User: What surface of the DUF6916 domain-containing protein from Alphaproteobacteria does this minibinder cover?

Target: MSDSLVFLTLEDFMPFVGREVLVDATPQPLAIRLDSAVPVIDTGLGQRTPFTLTFSTPWTTLLTEAHYPIQVGKQVAVIHLIPTQTAPGPRRFYHAVFN

Starting binder: SNARVLNLKPMKFTKKNKKEAELFKKVLKKFLGVSDEEIENGTIEPWEADGKTYYALFVDGMPDESLSSEEIKKLLAQ

A model of the two together, with the target as the first chain:
């Protein structure tokens, strides 16, 4: 496992939980919701506490698995979003992992 | 940026997508663990985005599993 230079931590995302954030997408920015930001068990191999994020969109909006530039406060993070399977419901969910 | 956003719109059934919807039912049972009862009591609807067709299972009026024509064919070719 290799560490990357990452300027964002769990604490940078926590103020935005429950709020929409903007994805830089074509033809125009898309608002998606940050539903959760939670720490995961730290193996001691990384420089920061690892964490996961969950985002959501309305069901009719589908973000395919890709790296998305997402505005977080005054910063832009490039986040790898992976669609997840969910129970029946009106929203689609996406998982992101920060190690 | 390689970010891709798809906005799904409902479409009507045709001869082609009725056949693909039957294939989607097979995928639901074989690969996604959906029971015959759930499929029979649910509704399968075709949707489109960016020239591609998606099939969605609705359970109690709520969307659940969805897959594109390409994903269905890929799973069945395994």
């Amino acid at each position: 496992m290799s560490d990357s230079l990452v300027f964002l931590t769990l604490e940078d995302f926590m103020p935005f939980v429950g709020r929409e954030v903007l994805v830089d997408a074509t033809p125009q920015p898309l608002a998606i919701r940050l539903d959760s930001a939670v720490p995961v068990i730290d193996t001691g191999l990384g420089q920061r506490t690892p964490f996961t994020l969950t985002f959501s969109t309305p069901w009719t909006t589908l973000l395919t698995e890709a790296h998305y530039p997402i505005q977080v406060g005054k910063q832009v993070a490039v986040i790898h979003l992976i669609p997840t399977q969910t129970a029946p419901g009106p929203r689609r969910f996406y998982h992101a992992v920060f190690n | 940026s390689n970010a891709r956003v798809l906005n799904l719109k409902p479409m009507k059934f045709t001869k082609k997508n009725k056949k693909e919807a039957e294939l989607f039912k097979k995928v639901l049972k074989k690969f996604l663990g959906v029971s015959d009862e759930e499929i029979e009591n649910g509704t399968i609807e075709p949707w489109e985005a960016d020239g591609k067709t998606y099939y969605a299972l609705f359970v109690d009026g709520m969307p659940d599993e969805s897959l594109s024509s390409e994903e269905i064919k890929k799973l069945l070719a395994q």

Expert: It covers the target's stretch from Trp59 to Tyr68, nearby Leu30, and a loop containing Pro88, Gly89 and Pro90, followed by Arg92. All structures and effects on binding here are a model's predictions, plausible perhaps, but not measured. Each candidate is compared with the parent sequence, the best design so far.

User: What happens with p.Leu6His and p.Phe58Thr together?

Expert: In the binder's first strand, Leu6 pairs its backbone with target Leu62 and touches Leu62 and Thr64. Phe58, in the third strand, lies against target Trp59. The candidate scores far below the parent, with no reliable placement on the target. Both substitutions replace hydrophobic side chains with polar ones, and either could be responsible.

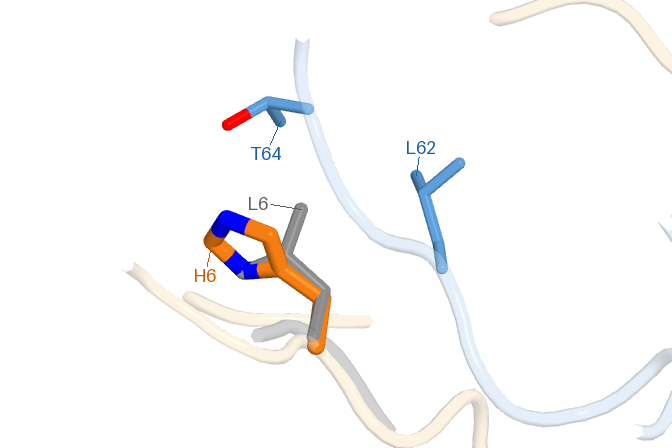
Binder p.Leu6His near target Leu62 and Thr64, with the old side chain gray, the new one orange and target residues blue. These views use one predicted model apiece and draw its polar contacts as dashes; only those that persist from model to model count as bonds in the text.

User: And p.Met62Arg with p.Asp64Gln?

Expert: Both sit in the binder's fourth strand, where Met62 covers target Pro88, Gly89 and Pro90, and Asp64 meets Pro88. Predicted binding is much weaker, and the complex is uncertain. Arginine may suit this nonpolar loop poorly, though the effects cannot be separated.

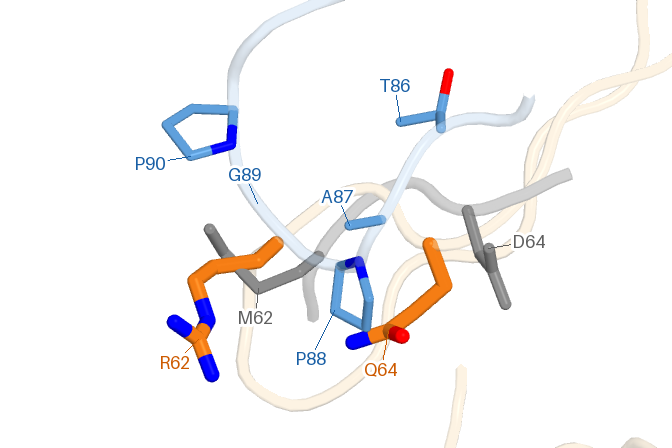
Binder p.Met62Arg and p.Asp64Gln beside target residues Thr86 to Pro90.

User: What about p.Ala56Tyr?

Expert: Binder Ala56, in the third strand, touches target Trp59. The candidate ranks worse. Tyrosine keeps that contact and hydrogen-bonds to target Arg92, and new bonds form near the binder's N-terminus. However, binder Pro63 and Ser66 lose their bonds to target Gly89 and Arg92, so the larger ring may crowd the fourth strand.

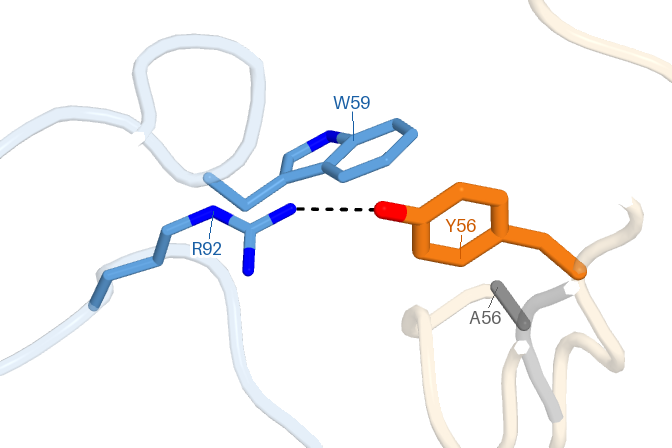
Binder p.Ala56Tyr with target Trp59 and Arg92.

User: How does p.Pro63Ala fare?

Expert: Binder Pro63 rests against target Trp59 and Gly89, making a backbone hydrogen bond with the latter. The calculation strongly disfavors alanine and finds no dependable binding arrangement. Proline's ring probably supplies both contact surface and a backbone shape suited to the loop.

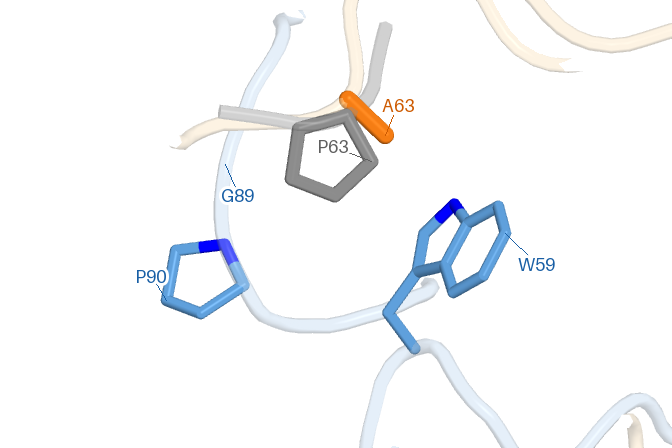
Binder p.Pro63Ala with target Trp59, Gly89 and Pro90.

User: What do p.Trp47Tyr and p.Asp64Thr do?

Expert: Binder Trp47, in the second strand, lies against target Trp59 and Thr60, while Asp64 contacts target Pro88. Predicted affinity is lower. The threonine still reaches Pro88, but the tyrosine only grazes Trp59. Reduced aromatic coverage is a plausible cause, although neither change is isolated.

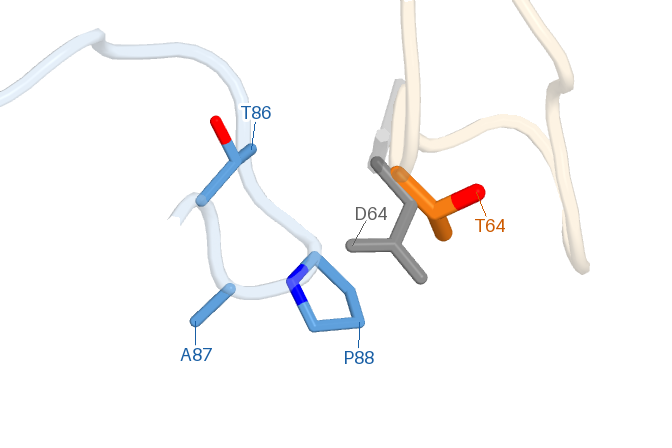
Binder p.Asp64Thr beside target Thr86, Ala87 and Pro88.

User: And p.Tyr54Val with p.Pro63Ile?

Expert: Binder Tyr54, in the third strand, touches target Leu62, and Pro63 meets target Trp59 and Gly89. This pair ranks far worse, and the model cannot place it reliably. Losing proline may suffice, given the alanine result, but the smaller valine could contribute.

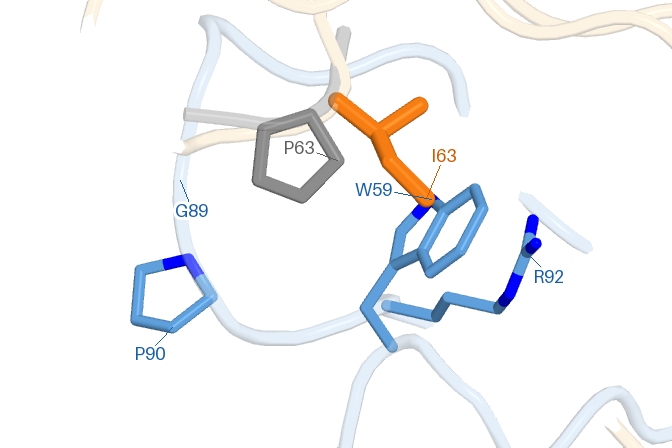
Binder p.Pro63Ile, overlaid on the parent's pose, with target Trp59, Gly89, Pro90 and Arg92.

User: What about p.Leu6Tyr with p.Ser66Val?

Expert: Binder Leu6 sits against target Leu62 and Thr64, and Ser66, in the fourth strand, hydrogen-bonds to target Arg92. Predicted binding is far weaker, with no trustworthy complex. Tyrosine may be too bulky for the strand pairing, and valine lacks serine's hydroxyl.

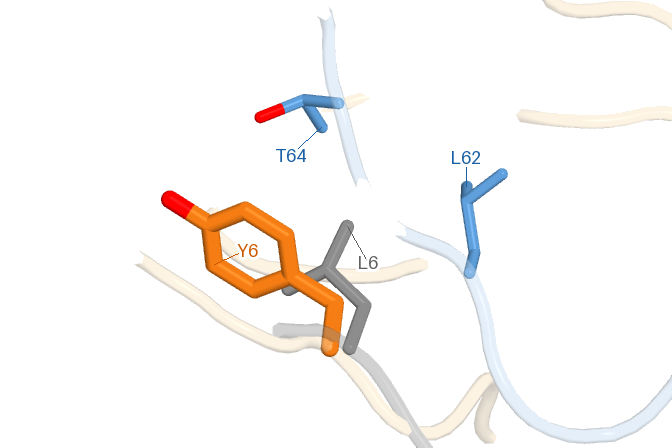
Binder p.Leu6Tyr with target Leu62 and Thr64.

User: What does p.Asn7Tyr do?

Expert: Binder Asn7, in the first strand, only brushes target Thr60 and Thr61. The candidate scores above the parent and becomes the new parent sequence. Tyrosine settles against Thr61, probably burying surface that the shorter asparagine leaves open.

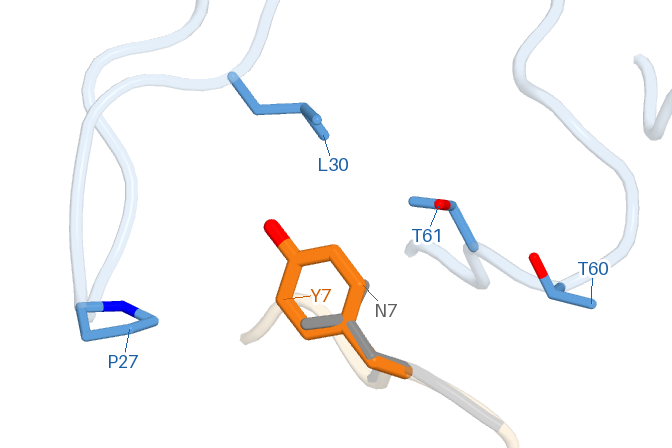
Binder p.Asn7Tyr with target Pro27, Leu30, Thr60 and Thr61.

User: How about p.Pro63Leu?

Expert: Binder Pro63 still contacts target Trp59 and Gly89. With leucine, predicted affinity is much lower. It touches Trp59 and Pro90 and keeps the Gly89 bond, but binder Val59 and Met62 leave target Pro88, and binder Phe58 leaves Trp59. Hydrophobicity apparently cannot replace proline's geometry.

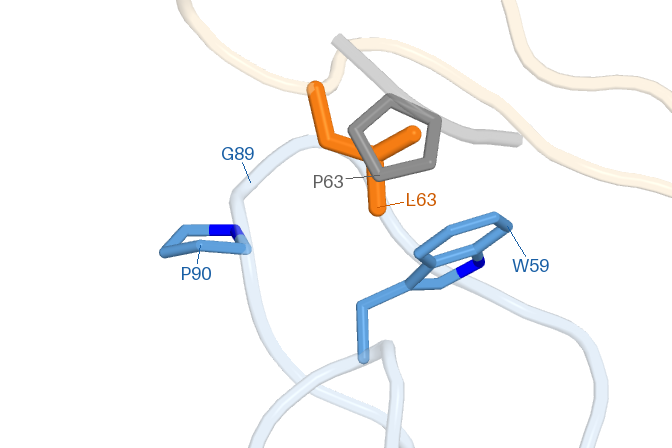
Binder p.Pro63Leu with target Trp59, Gly89 and Pro90.

User: And p.Glu65Pro?

Expert: Binder Glu65, in the fourth strand, makes marginal contact with target Gln85. The candidate ranks far worse, and its position on the target is unresolved. So slight a contact explains little; proline, which lacks a backbone NH, may instead distort the strand.

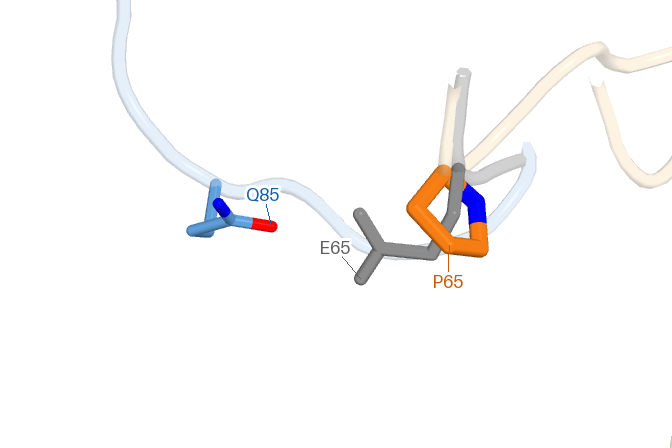
Binder p.Glu65Pro, overlaid on the parent's pose, near target Gln85.

User: What happens with p.Phe58Met?

Expert: Binder Phe58 leans on target Trp59. Methionine is strongly disfavored by the calculation. It makes no consistent target contact, and binder Val59 loses target Pro88. The rigid ring may help organize this part of the binder.

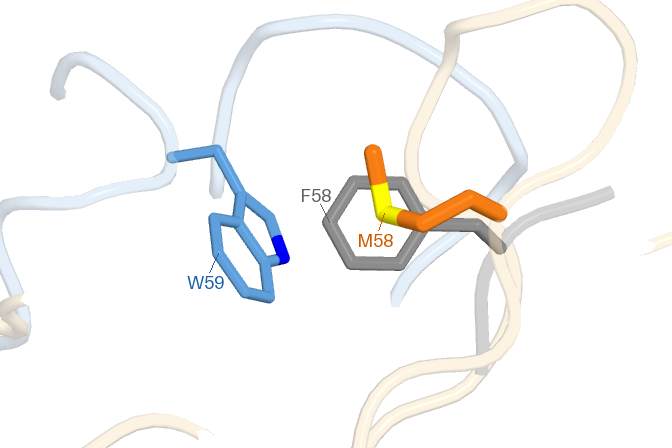
Binder p.Phe58Met with target Trp59.

User: What about p.Ser66Lys?

Expert: Binder Ser66 hydrogen-bonds to target Arg92. This candidate scores far below the parent and yields no credible arrangement. A long, positive side chain beside arginine could bring both crowding and repulsion.

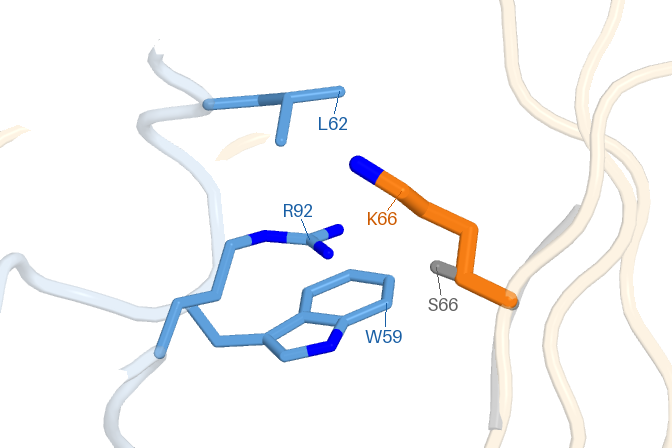
Binder p.Ser66Lys, overlaid on the parent's pose, with target Trp59, Leu62 and Arg92.

User: And p.Asp64Lys?

Expert: Binder Asp64 lies against target Pro88. Predicted binding is much weaker. Lysine scarcely reaches Pro88, and binder Val59 and Met62 lose it too, although binder Pro63 gains target Pro90. The added length or reversed charge may unsettle the fit along the loop.

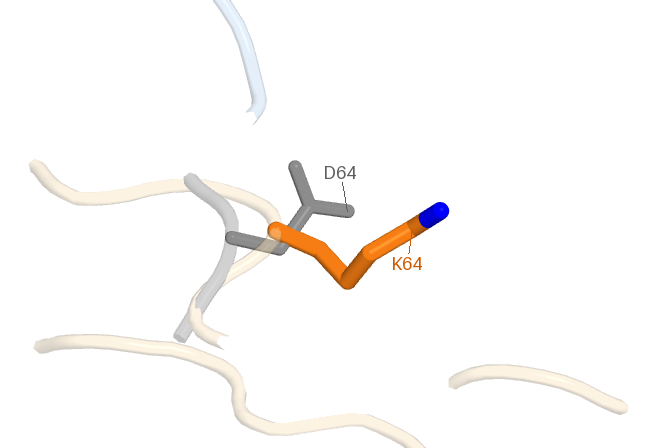
Binder p.Asp64Lys, with the old binder overlaid on the new pose and no target residue near enough to draw.

User: How do p.Tyr7Trp and p.Phe58Ile fare together?

Expert: Binder Tyr7 touches target Thr61, and Phe58 touches target Trp59. The pair ranks far worse. The binder shifts, with its tryptophan meeting target Pro27 and Gln28 and its isoleucine finding no stable contact. Binder Leu8 trades target Trp59 and Thr60 for Leu62. Either substitution might drive the displacement.

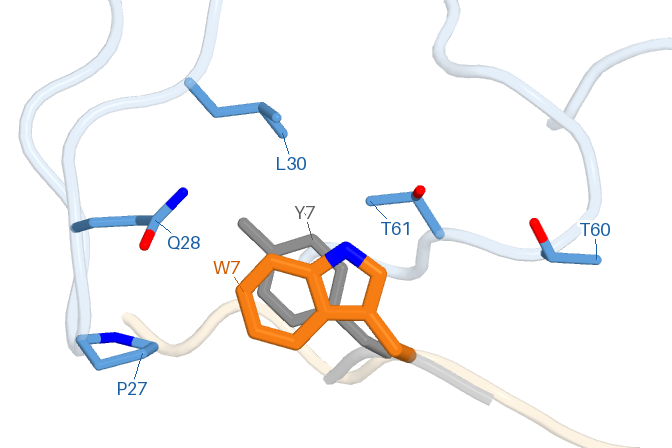
Binder p.Tyr7Trp with target Pro27, Gln28, Leu30, Thr60 and Thr61.

User: What does p.Arg4Lys do?

Expert: Binder Arg4, in the N-terminal loop, has a backbone-mediated hydrogen bond with target Tyr68. Predicted affinity is essentially unchanged, and the parent stays. Lysine keeps that bond and pairs its backbone with target Thr64. These bonds may depend little on which long, basic side chain is present.

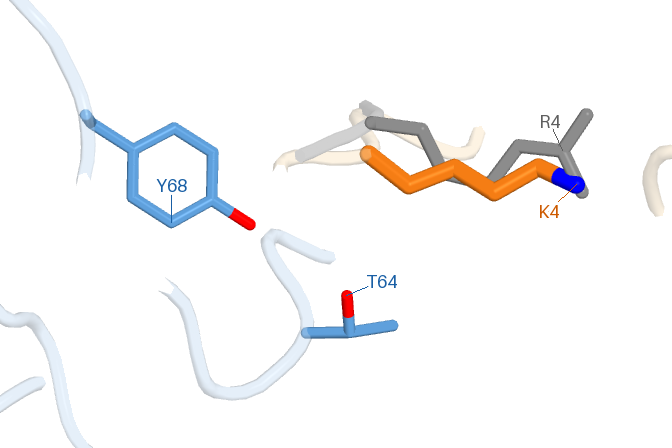
Binder p.Arg4Lys with target Thr64 and Tyr68.

User: And p.Tyr7Trp with p.Asp64Ile?

Expert: Binder Tyr7 contacts target Thr61, and Asp64 contacts target Pro88. The calculation heavily disfavors this candidate and leaves its placement uncertain. Tryptophan may be too large here, but both candidates containing it also change another contact residue.

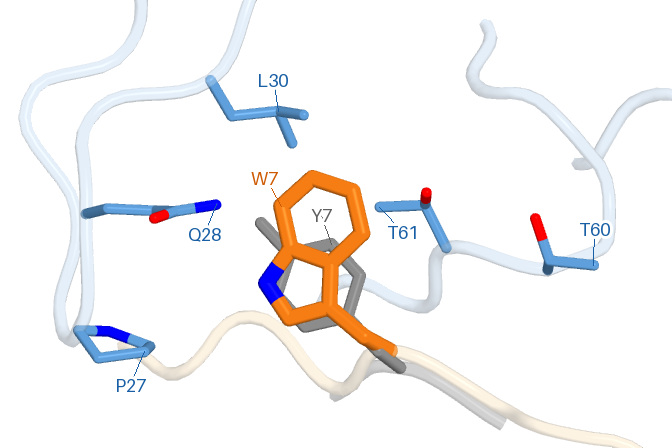
Binder p.Tyr7Trp amid target Pro27, Gln28, Leu30, Thr60 and Thr61.

User: What about p.Arg4Asn with p.Leu6Ile?

Expert: Binder Arg4 bonds to target Tyr68, while Leu6 pairs with target Leu62 and touches Thr64. Predicted binding is stronger, and both substitutions enter the parent sequence. Asn4 hydrogen-bonds to Thr64 through backbone and side chain, keeps the Tyr68 bond, and nestles against target Ala66 and Tyr68. Ile6 retains the Leu62 pairing and contact, though binder Phe58 loses target Trp59. The short amide may fit more closely, and isoleucine generally suits strands, but neither can be credited alone.

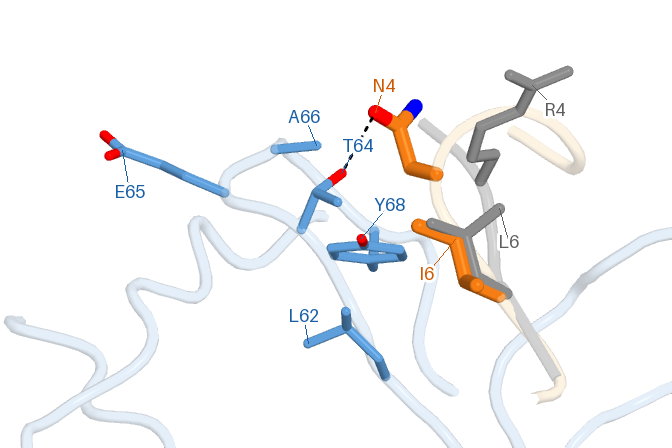
Binder p.Arg4Asn and p.Leu6Ile with target Leu62, Thr64, Glu65, Ala66 and Tyr68.

User: How does p.Leu8Phe fare?

Expert: Binder Leu8, just beyond the first strand, touches target Trp59 and Thr60 and pairs its backbone with Thr60. The candidate scores far below the parent. Phenylalanine keeps Thr60 but loses Trp59. Binder Phe58 regains Trp59, yet binder Val59 and Ser66 lose target Pro88 and Arg92. The ring probably fits poorly in leucine's space.

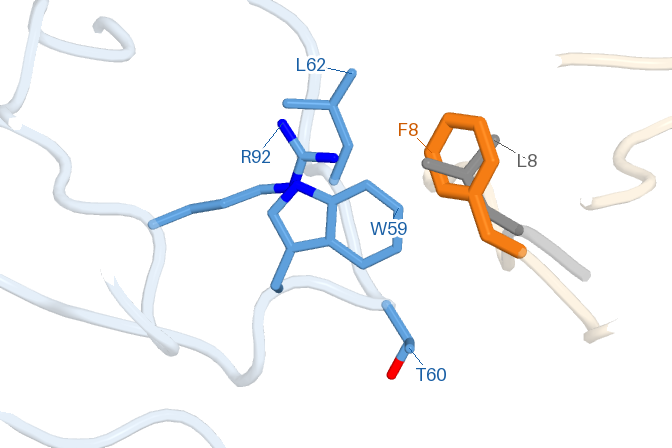
Binder p.Leu8Phe with target Trp59, Thr60, Leu62 and Arg92.

User: Which design is best overall?

Expert: The one carrying p.Arg4Asn, p.Leu6Ile and p.Asn7Tyr. It ranks far better than the starting binder, and its interface is predicted with confidence.

Final binder: SNANVIYLKPMKFTKKNKKEAELFKKVLKKFLGVSDEEIENGTIEPWEADGKTYYALFVDGMPDESLSSEEIKKLLAQ

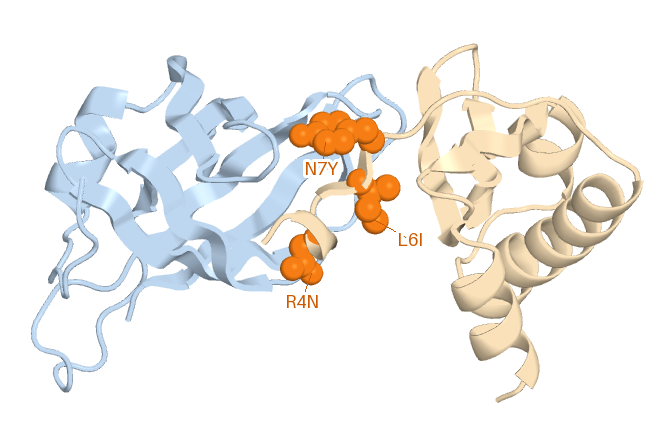
The final complex, with the target pale blue, the binder pale orange and the side chains that differ from the start as orange spheres.

User: So what does this target want from a binder?

Expert: The predictions favor backbone pairing from binder positions 4, 6 and 8 to target Thr64, Leu62 and Thr60. Along that segment, they favor a short amide at 4 combined with isoleucine at 6, tyrosine at 7 against target Thr61, and leucine at 8. Binder Val5, never varied, covers target Leu30 and Leu63.

Around target Trp59, the favored design has a large aromatic at binder position 47, a small alanine at 56 and proline at 63. It also keeps Phe58, perhaps for structural support. Binder Val59, Met62 and the short Asp64 cover the target's Pro88 loop, and Ser66 offers a small hydroxyl to target Arg92.

The calculation disfavors replacing binder Pro63 or Phe58, bulky rings at 8 or 56, lysine at 64 or 66, and proline at 65. New contacts tend not to pay off in the predictions when they come at the cost of the hold on the target's Pro88 loop.